Nanobody design against a Burkholderiaceae NifU C-terminal domain protein

The target was the NIF system FeS cluster assembly NifU C-terminal domain-containing protein from Burkholderiaceae.

Target sequence: MSAQLDDFRRALTPTREGLEAAGFDFEVSEVEGRMKLKVIAGAGACEDCLVPKSLFRDMAVAEIREAGLPERDFDIVYPVDGRRS

Starting nanobody (numbered sequentially along the chain): QVQLQESGGGLVQAGGSLRLSCAASGRTDSSFFMGWFRQAPGKEREFVATVLWSSGSTVYADFVKGRFTLSRDNAKNMVYLQMNSLKPEDTAVYYCGAKDRFINPYSAGHYDYWGQGTQVTVSS

This is the structural model for those sequences.
Amino acid sequence: MSAQLDDFRRALTPTREGLEAAGFDFEVSEVEGRMKLKVIAGAGACEDCLVPKSLFRDMAVAEIREAGLPERDFDIVYPVDGRRS
Amino acid sequence: QVQLQESGGGLVQAGGSLRLSCAASGRTDSSFFMGWFRQAPGKEREFVATVLWSSGSTVYADFVKGRFTLSRDNAKNMVYLQMNSLKPEDTAVYYCGAKDRFINPYSAGHYDYWGQGTQVTVSS
């Protein structure tokens, strides 16, 4: 399980690096059997600049497929998901 | 580094069609989005359409309303914008852009590379 999750982390390296270049950090975890892709805002990150979750999902699915990994459901969490104005 | 070259602009009557091409060269595997913006005289560069390079997913500005279609050819590193039902208000310089950052693709300020632009003029 943890080794399998690390495979997904490696496959998602281009997304992580692209987010880090924009001031975000990116965590991959597993909660109750579901993979969770969490975007974390660094100091000064433009939270409103994040791509819509649908595009994030398309990128992640493409990277997982390119790595030859099995398709797997996941949740995407943005910094603003717990805070609505 | 990515180099972009647009082609396919020209003069066309209202209701006509044009197909714009953008040839990309260099490190295109580092770009997340490639797409089209346009700029009319005295106006800011306006989002038209973009494609998420890895998946082929496309996003269009609301004013497009199905009139323009974006496509890509991964093997040739080409992006195409098929423009149908053209209107005089579509007159602008059309720019191909690419971005290395995985952030929203709607703002011209977020794009890292641009071509020189190709003029599209739609006469009434």
């Amino acid at each position: 399980m943890s080794a399998q999750l690390d495979d997904f982390r490696r496959a998602l390296t281009p997304t992580r690096e692209g987010l880090e270049a924009a001031g975000f950090d990116f965590e991959v975890s597993e909660v109750e059997g579901r993979m969770k892709l969490k975007v974390i805002a660094g100091a000064g990150a433009c939270e409103d600049c994040l791509v819509p979750k649908s595009l994030f999902r398309d990128m992640a699915v493409a990277e997982i497929r390119e790595a030859g990994l099995p398709e797997r459901d996941f949740d995407i969490v943005y910094p603003v998901d717990g805070r609505r104005s | 580094q990515v180099q972009l070259q647009e082609s396919g602009g020209g003069l066309v009557q209202a209701g006509g069609s044009l197909r714009l091409s953008c040839a990309a060269s260099g490190r295109t595997d580092s770009s997340f989005f490639m797409g089209w913006f346009r700029q009319a005289p005295g106006k800011e560069r306006e989002f038209v359409a973009t494609v998420l390079w890895s998946s082929g997913s496309t996003v269009y500005a609301d004013f497009v309303k199905g009139r323009f279609t974006l496509s890509r050819d991964n093997a040739k590193n080409m992006v195409y914008l098929q423009m149908n039902s053209l209107k005089p208000e579509d007159t602008a310089v059309y720019y191909c852009g690419a971005k290395d950052r995985f952030i929203n693709p709607y703002s011209a300020g977020h794009y890292d590379y641009w071509g020189q632009g190709t003029q599209v003029t739609v006469s009434s």

All structures and outcomes here are a model's predictions, and none was measured in the lab.

The first mutant, D100L in CDR3, ranked lower than the starting nanobody, which remained the reference, meaning the best design so far. The binder's Asp100 had made no consistent contact with the target, yet with leucine the complex could not be modelled with confidence. The contacts did not explain this, though the aspartate may have supported the shape of the loop.

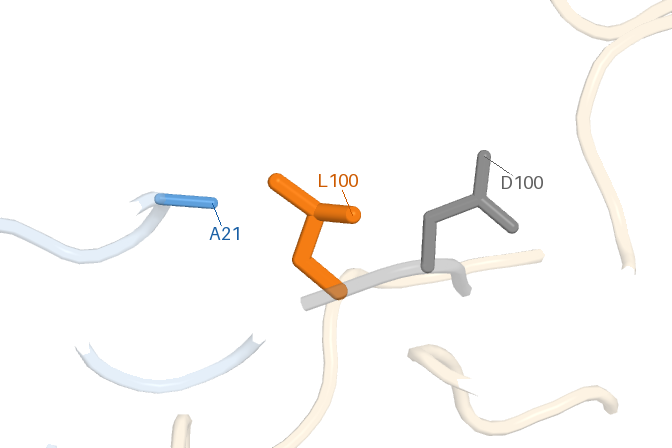
D100L near the target's Ala21, with the old side chain in gray, the new one in orange and target residues in blue. Only one of the repeated predictions is pictured each time, with dashes for its possible hydrogen bonds; the text follows the consensus of the predictions, so the two can differ.

S54R in CDR2 was expected to enhance affinity and became the reference. The serine had only grazed the target's Met59 and Ala62, whereas arginine packed against Met59 and formed salt bridges with Glu63 and Glu66. Its length and positive charge probably suited this acidic stretch of helix. In CDR3, Arg101 also came to rest on the target's Ala21, and Phe102 gained a hydrogen bond between its backbone and that of the target's Gly18.

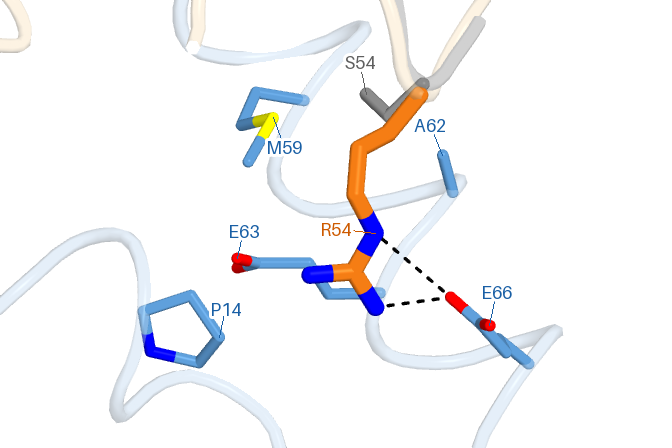
S54R with the target's Pro14, Met59, Ala62, Glu63 and Glu66.

With L52V in CDR2, the design ranked far lower. The binder's Leu52 had lain against the target's Leu55, Asp58 and Met59, and valine gave no reliable model of the complex. A shorter, beta-branched side chain may have been unable to span that surface, so leucine stayed.

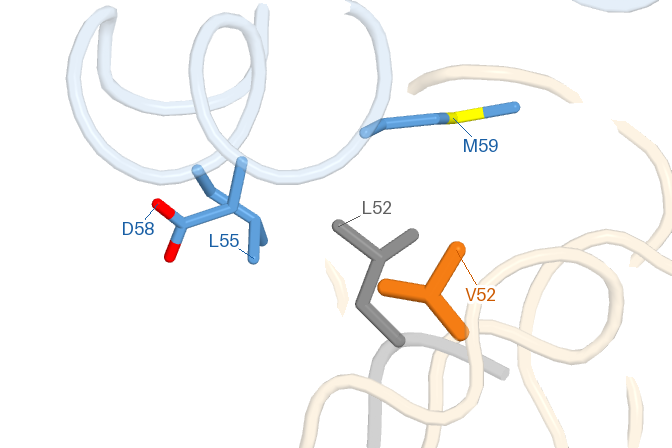
L52V with the target's Leu55, Asp58 and Met59.

The CDR3 replacement S107R ranked higher and was carried forward. The serine had no lasting contact with the target, and arginine only brushed its Cys49, too little to account for the gain. Attraction to the target's nearby Asp48 could have helped, but no salt bridge appeared in this mutant.

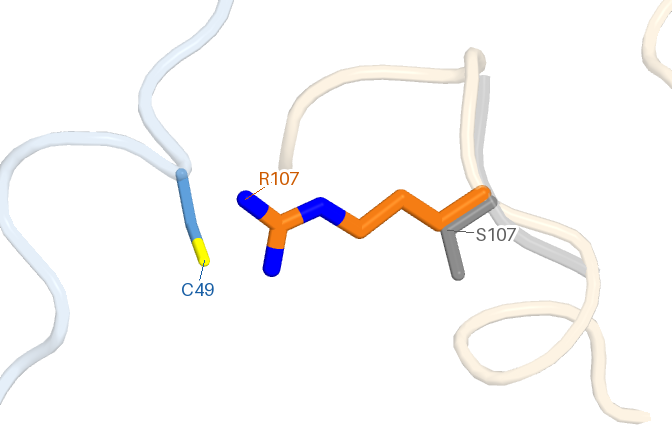
S107R beside the target's Cys49.

S57H in CDR2 was expected to reduce affinity sharply and was dropped. The serine had sat against the target's Asp58 and formed a hydrogen bond with it. Histidine kept both interactions and also reached the target's Leu55, as did the binder's Pro105. The contacts thus showed no obvious loss, although the ring may have fitted less comfortably than a small hydroxyl.

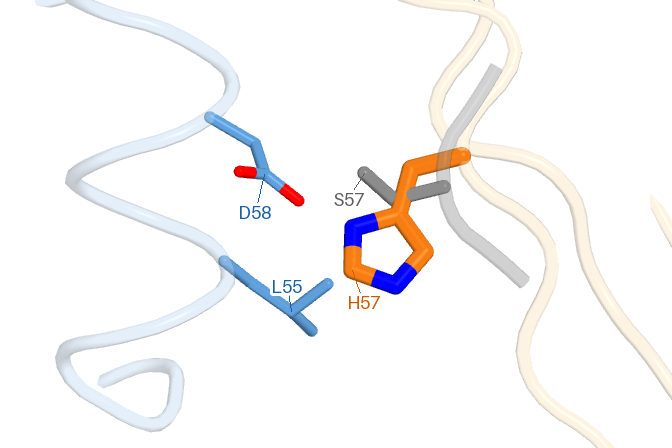
S57H with the target's Leu55 and Asp58.

K99L, at the start of CDR3, ranked far higher and joined the reference. Neither lysine nor leucine made sustained contact with the target. Elsewhere, the binder's Pro105 settled onto the target's Leu55, while the side chain of its Asn104 lost a hydrogen bond to the backbone of the target's Cys49. The benefit was presumably indirect, perhaps because a hydrophobic residue supported the loop better than a charged one.

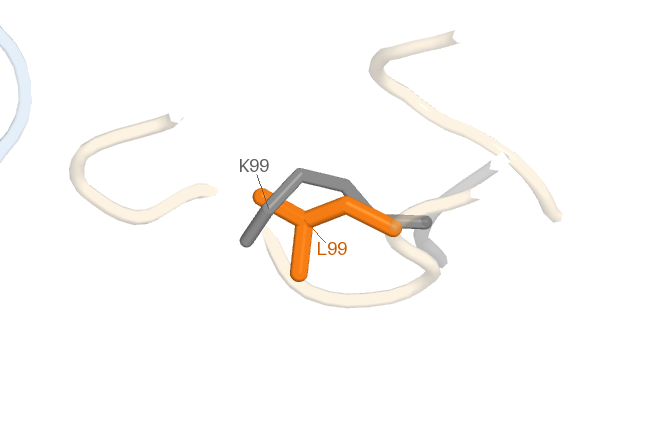
K99L, with no target residue near enough to be drawn.

The reversion R54S ranked far below the reference, and arginine was retained. Arginine had packed against the target's Met59 and Glu63 and paired with the charges of Glu63 and Glu66, while serine made only glancing contact with Met59 and Ala62. The arginine therefore still mattered after the CDR3 replacements, most likely through its reach and charge.

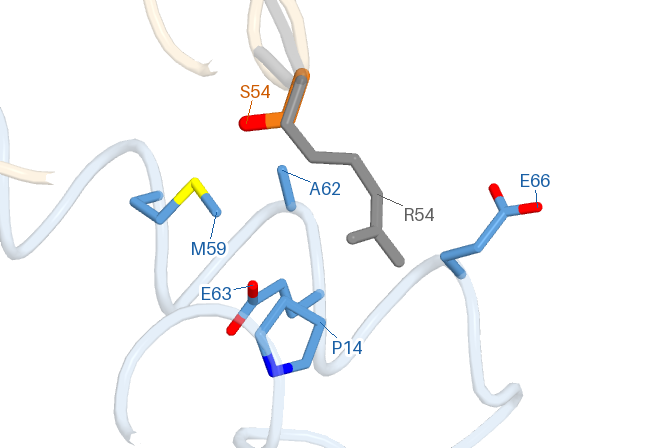
R54S with the target's Pro14, Met59, Ala62, Glu63 and Glu66.

S57Y was expected to reduce affinity and was not kept. Tyrosine preserved the serine's hydrogen bond to the target's Asp58 and extended onto Met59 and Ala62, but the surrounding interface shifted. The binder's Phe33 left the target's Val51 and Leu55 for Met59, which the binder's Phe32 no longer touched. The binder's Arg54 and Tyr106 picked up the target's Pro14 and Leu55, respectively. The large ring seemed to have been accommodated at the expense of the original hydrophobic packing.

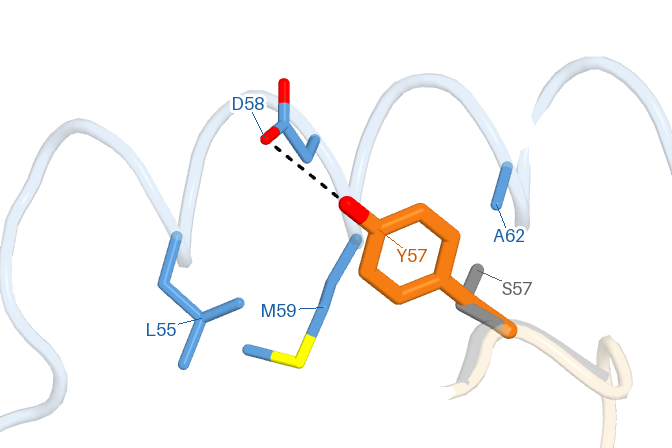
S57Y with the target's Leu55, Asp58, Met59 and Ala62, the old binder overlaid on the new pose.

S57G ranked lower, leaving serine in place. Without a side chain, the position lost both its packing and its hydrogen bond with the target's Asp58. Taken with histidine and tyrosine, this suggested that the site needed a hydrogen bond donor, and a small one.

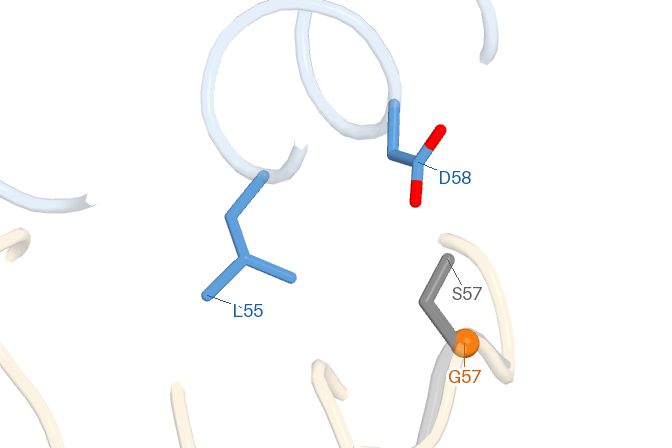
S57G with the target's Leu55 and Asp58.

The double mutant F102M+R107Y ranked lower and was set aside. The binder's Phe102 had nestled among the target's Thr15, Gly18, Leu19, Val51, Phe56 and Met59. Methionine kept the backbone hydrogen bond to Gly18 and all of that packing except Thr15. At binder position 107, tyrosine lost the arginine's light contacts with the target's Cys46, Asp48 and Cys49. Poorer filling of the pocket or the loss of positive charge could have been responsible, but the two were not separated.

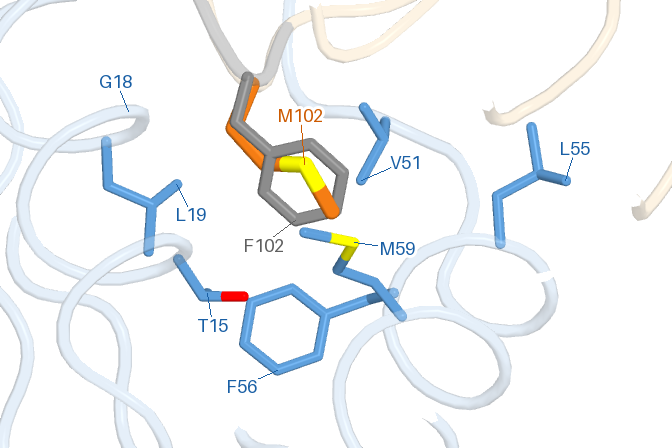
F102M among the target's Thr15, Gly18, Leu19, Val51, Leu55, Phe56 and Met59.

For F32L+Y106E, affinity was expected to fall, and the reference was unchanged. In CDR1, Phe32 had covered the target's Pro14, Gly18 and Met59, but leucine only skimmed Met59. In CDR3, Tyr106 had rested on the target's Pro52, which glutamate hardly reached. The binder's Asn104, Pro105 and Arg107 gained contacts with the target's Leu50, Pro52 and Asp48, respectively. Meanwhile, its Ser55 and Arg101 came away from the target's Asp58 and Ala21, and its Phe102 lost the backbone hydrogen bond. Either replacement might have caused the drop, since each removed an aromatic ring from a nonpolar surface.

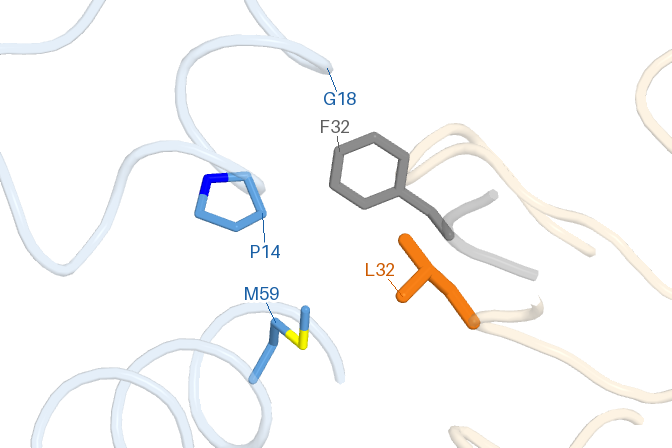
F32L with the target's Pro14, Gly18 and Met59.

F102Y ranked much lower and was discarded. Tyrosine touched the same target residues as phenylalanine, but the backbone hydrogen bond to the target's Gly18 disappeared. The binder's Leu52, Arg101 and Pro105 also lost their respective contacts with the target's Asp58, Ala21 and Leu55. The added hydroxyl was probably hard to bury in this largely hydrophobic pocket and may have displaced the loop.

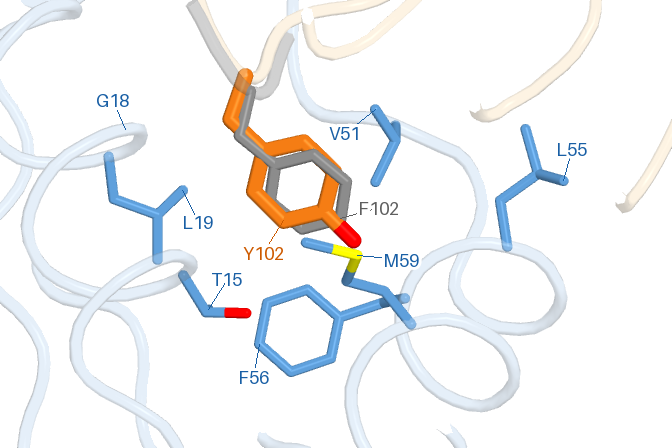
F102Y among the target's Thr15, Gly18, Leu19, Val51, Leu55, Phe56 and Met59.

A large reduction in affinity was expected from F102G, so phenylalanine stayed. Glycine left the pocket essentially empty, with only faint contact to the target's Val51 and Met59 and no hydrogen bond to Gly18. The binder's Phe32, Phe33 and Arg54 lost packing on the target's Gly18, Val51 and Met59, respectively, and a new salt bridge from its Arg107 to the target's Asp48 did not compensate. The phenyl ring appeared to anchor the neighboring loops as well as its own.

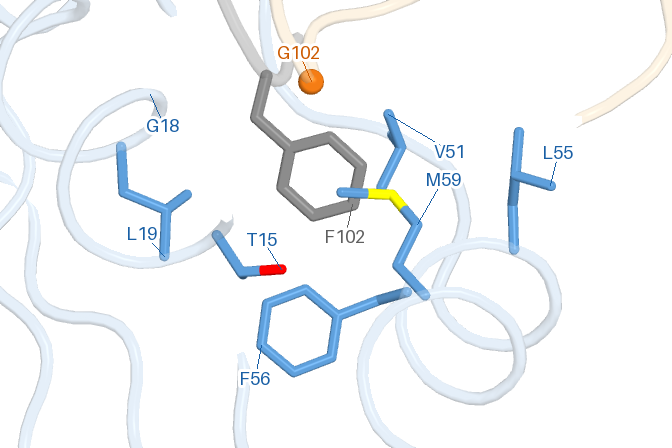
F102G among the target's Thr15, Gly18, Leu19, Val51, Leu55, Phe56 and Met59.

F32V ranked below the reference and was not adopted. Valine kept none of the phenylalanine's contacts with the target's Pro14, Gly18 and Met59. The binder's Phe102 also lost its packing and hydrogen bond with Gly18, and its Arg101 left the target's Ala21, although its Arg107 formed a salt bridge with the target's Asp48. Valine may have been too small to help hold CDR3 against this helix.

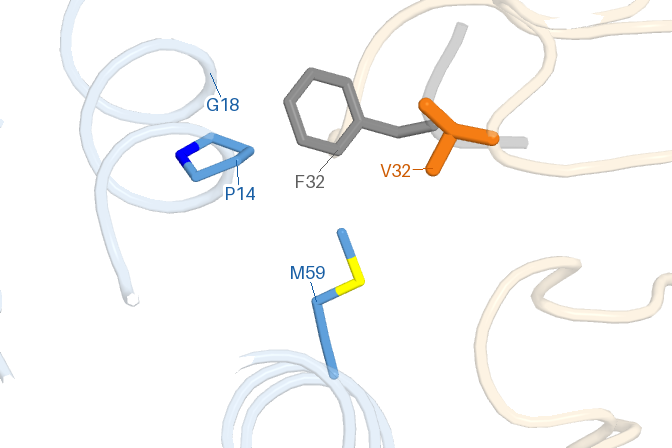
F32V with the target's Pro14, Gly18 and Met59.

The R54H mutant was expected to reduce affinity, and arginine again remained. Histidine still lay against the target's Met59 but lost the packing on Glu63 and the salt bridges to Glu63 and Glu66. Being shorter and mostly uncharged, it presumably supplied only the nonpolar part of what arginine offered.

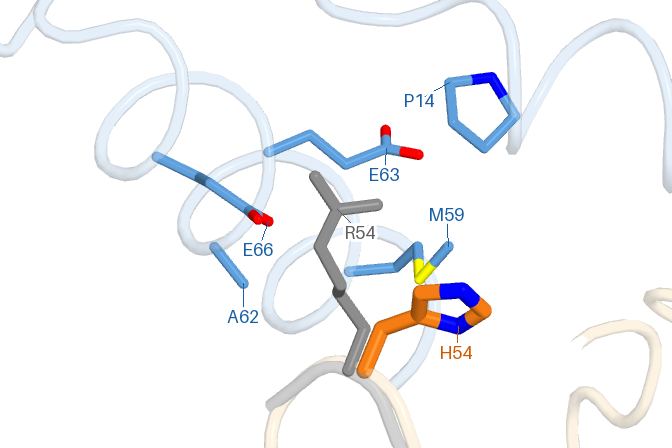
R54H with the target's Pro14, Met59, Ala62, Glu63 and Glu66.

F32I+Y106W ranked higher and became the reference. Isoleucine touched the target's Pro14, Gly18 and Met59 more lightly than phenylalanine had, while tryptophan took over the tyrosine's place on the target's Pro52. The binder's Arg54 gained packing on Pro14 but lost its salt bridge to the target's Glu63. The binder's Asn104 regained its side-chain hydrogen bond to the target's Cys49, and its Pro105 left the target's Leu55. The broader indole may have covered Pro52 better, and isoleucine, unlike leucine or valine, left the backbone hydrogen bond of the binder's Phe102 intact. Neither replacement was tested alone, so the gain belonged to the pair.

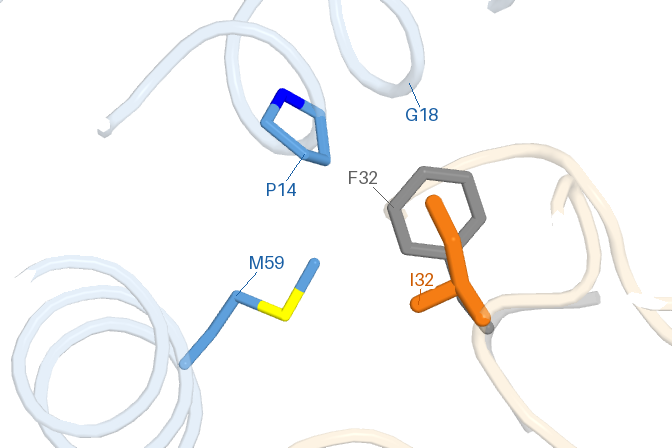
F32I with the target's Pro14, Gly18 and Met59.

The best design overall carried F32I+S54R+K99L+Y106W+S107R. It ranked far higher than the starting nanobody, and its interface was predicted with confidence.

Final sequence: QVQLQESGGGLVQAGGSLRLSCAASGRTDSSIFMGWFRQAPGKEREFVATVLWRSGSTVYADFVKGRFTLSRDNAKNMVYLQMNSLKPEDTAVYYCGALDRFINPWRAGHYDYWGQGTQVTVSS

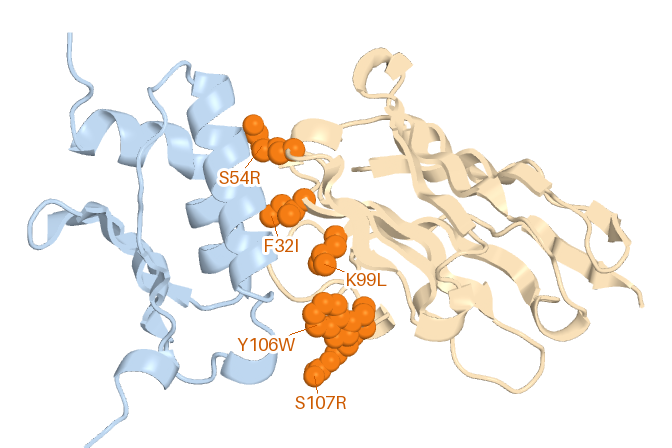
The final complex, with the target in pale blue, the binder in pale orange and the side chains that differ from the start as orange spheres.

The predictions favored a binder anchored by Phe102 in the pocket lined by the target's Thr15, Gly18, Leu19, Val51, Phe56 and Met59, with a backbone hydrogen bond to Gly18. Along the target helix from Leu55 to Glu66, they favored leucine at binder position 52 for hydrophobic packing, a small hydroxyl at 57 for Asp58, and a long cationic side chain at 54 for the glutamates. The best designs also had an aromatic ring at 106 over the target's Pro52, leucine at 99 and arginine at 107, the last two with little or no direct contact. Position 32 worked as phenylalanine, or as isoleucine alongside Trp106. The binder's Phe33 and Val59 on the target's Leu55, and its Ile103, Asn104 and His110 on the target's Cys49, also contributed contacts but were never varied.

The predictions disfavored adding a hydroxyl to the ring at binder position 102 or removing that ring, shortening Leu52 or Arg54, and placing a ring or glycine at 57. They also went against valine at 32 and leucine at 100, even though the binder's Asp100 had not engaged the target directly.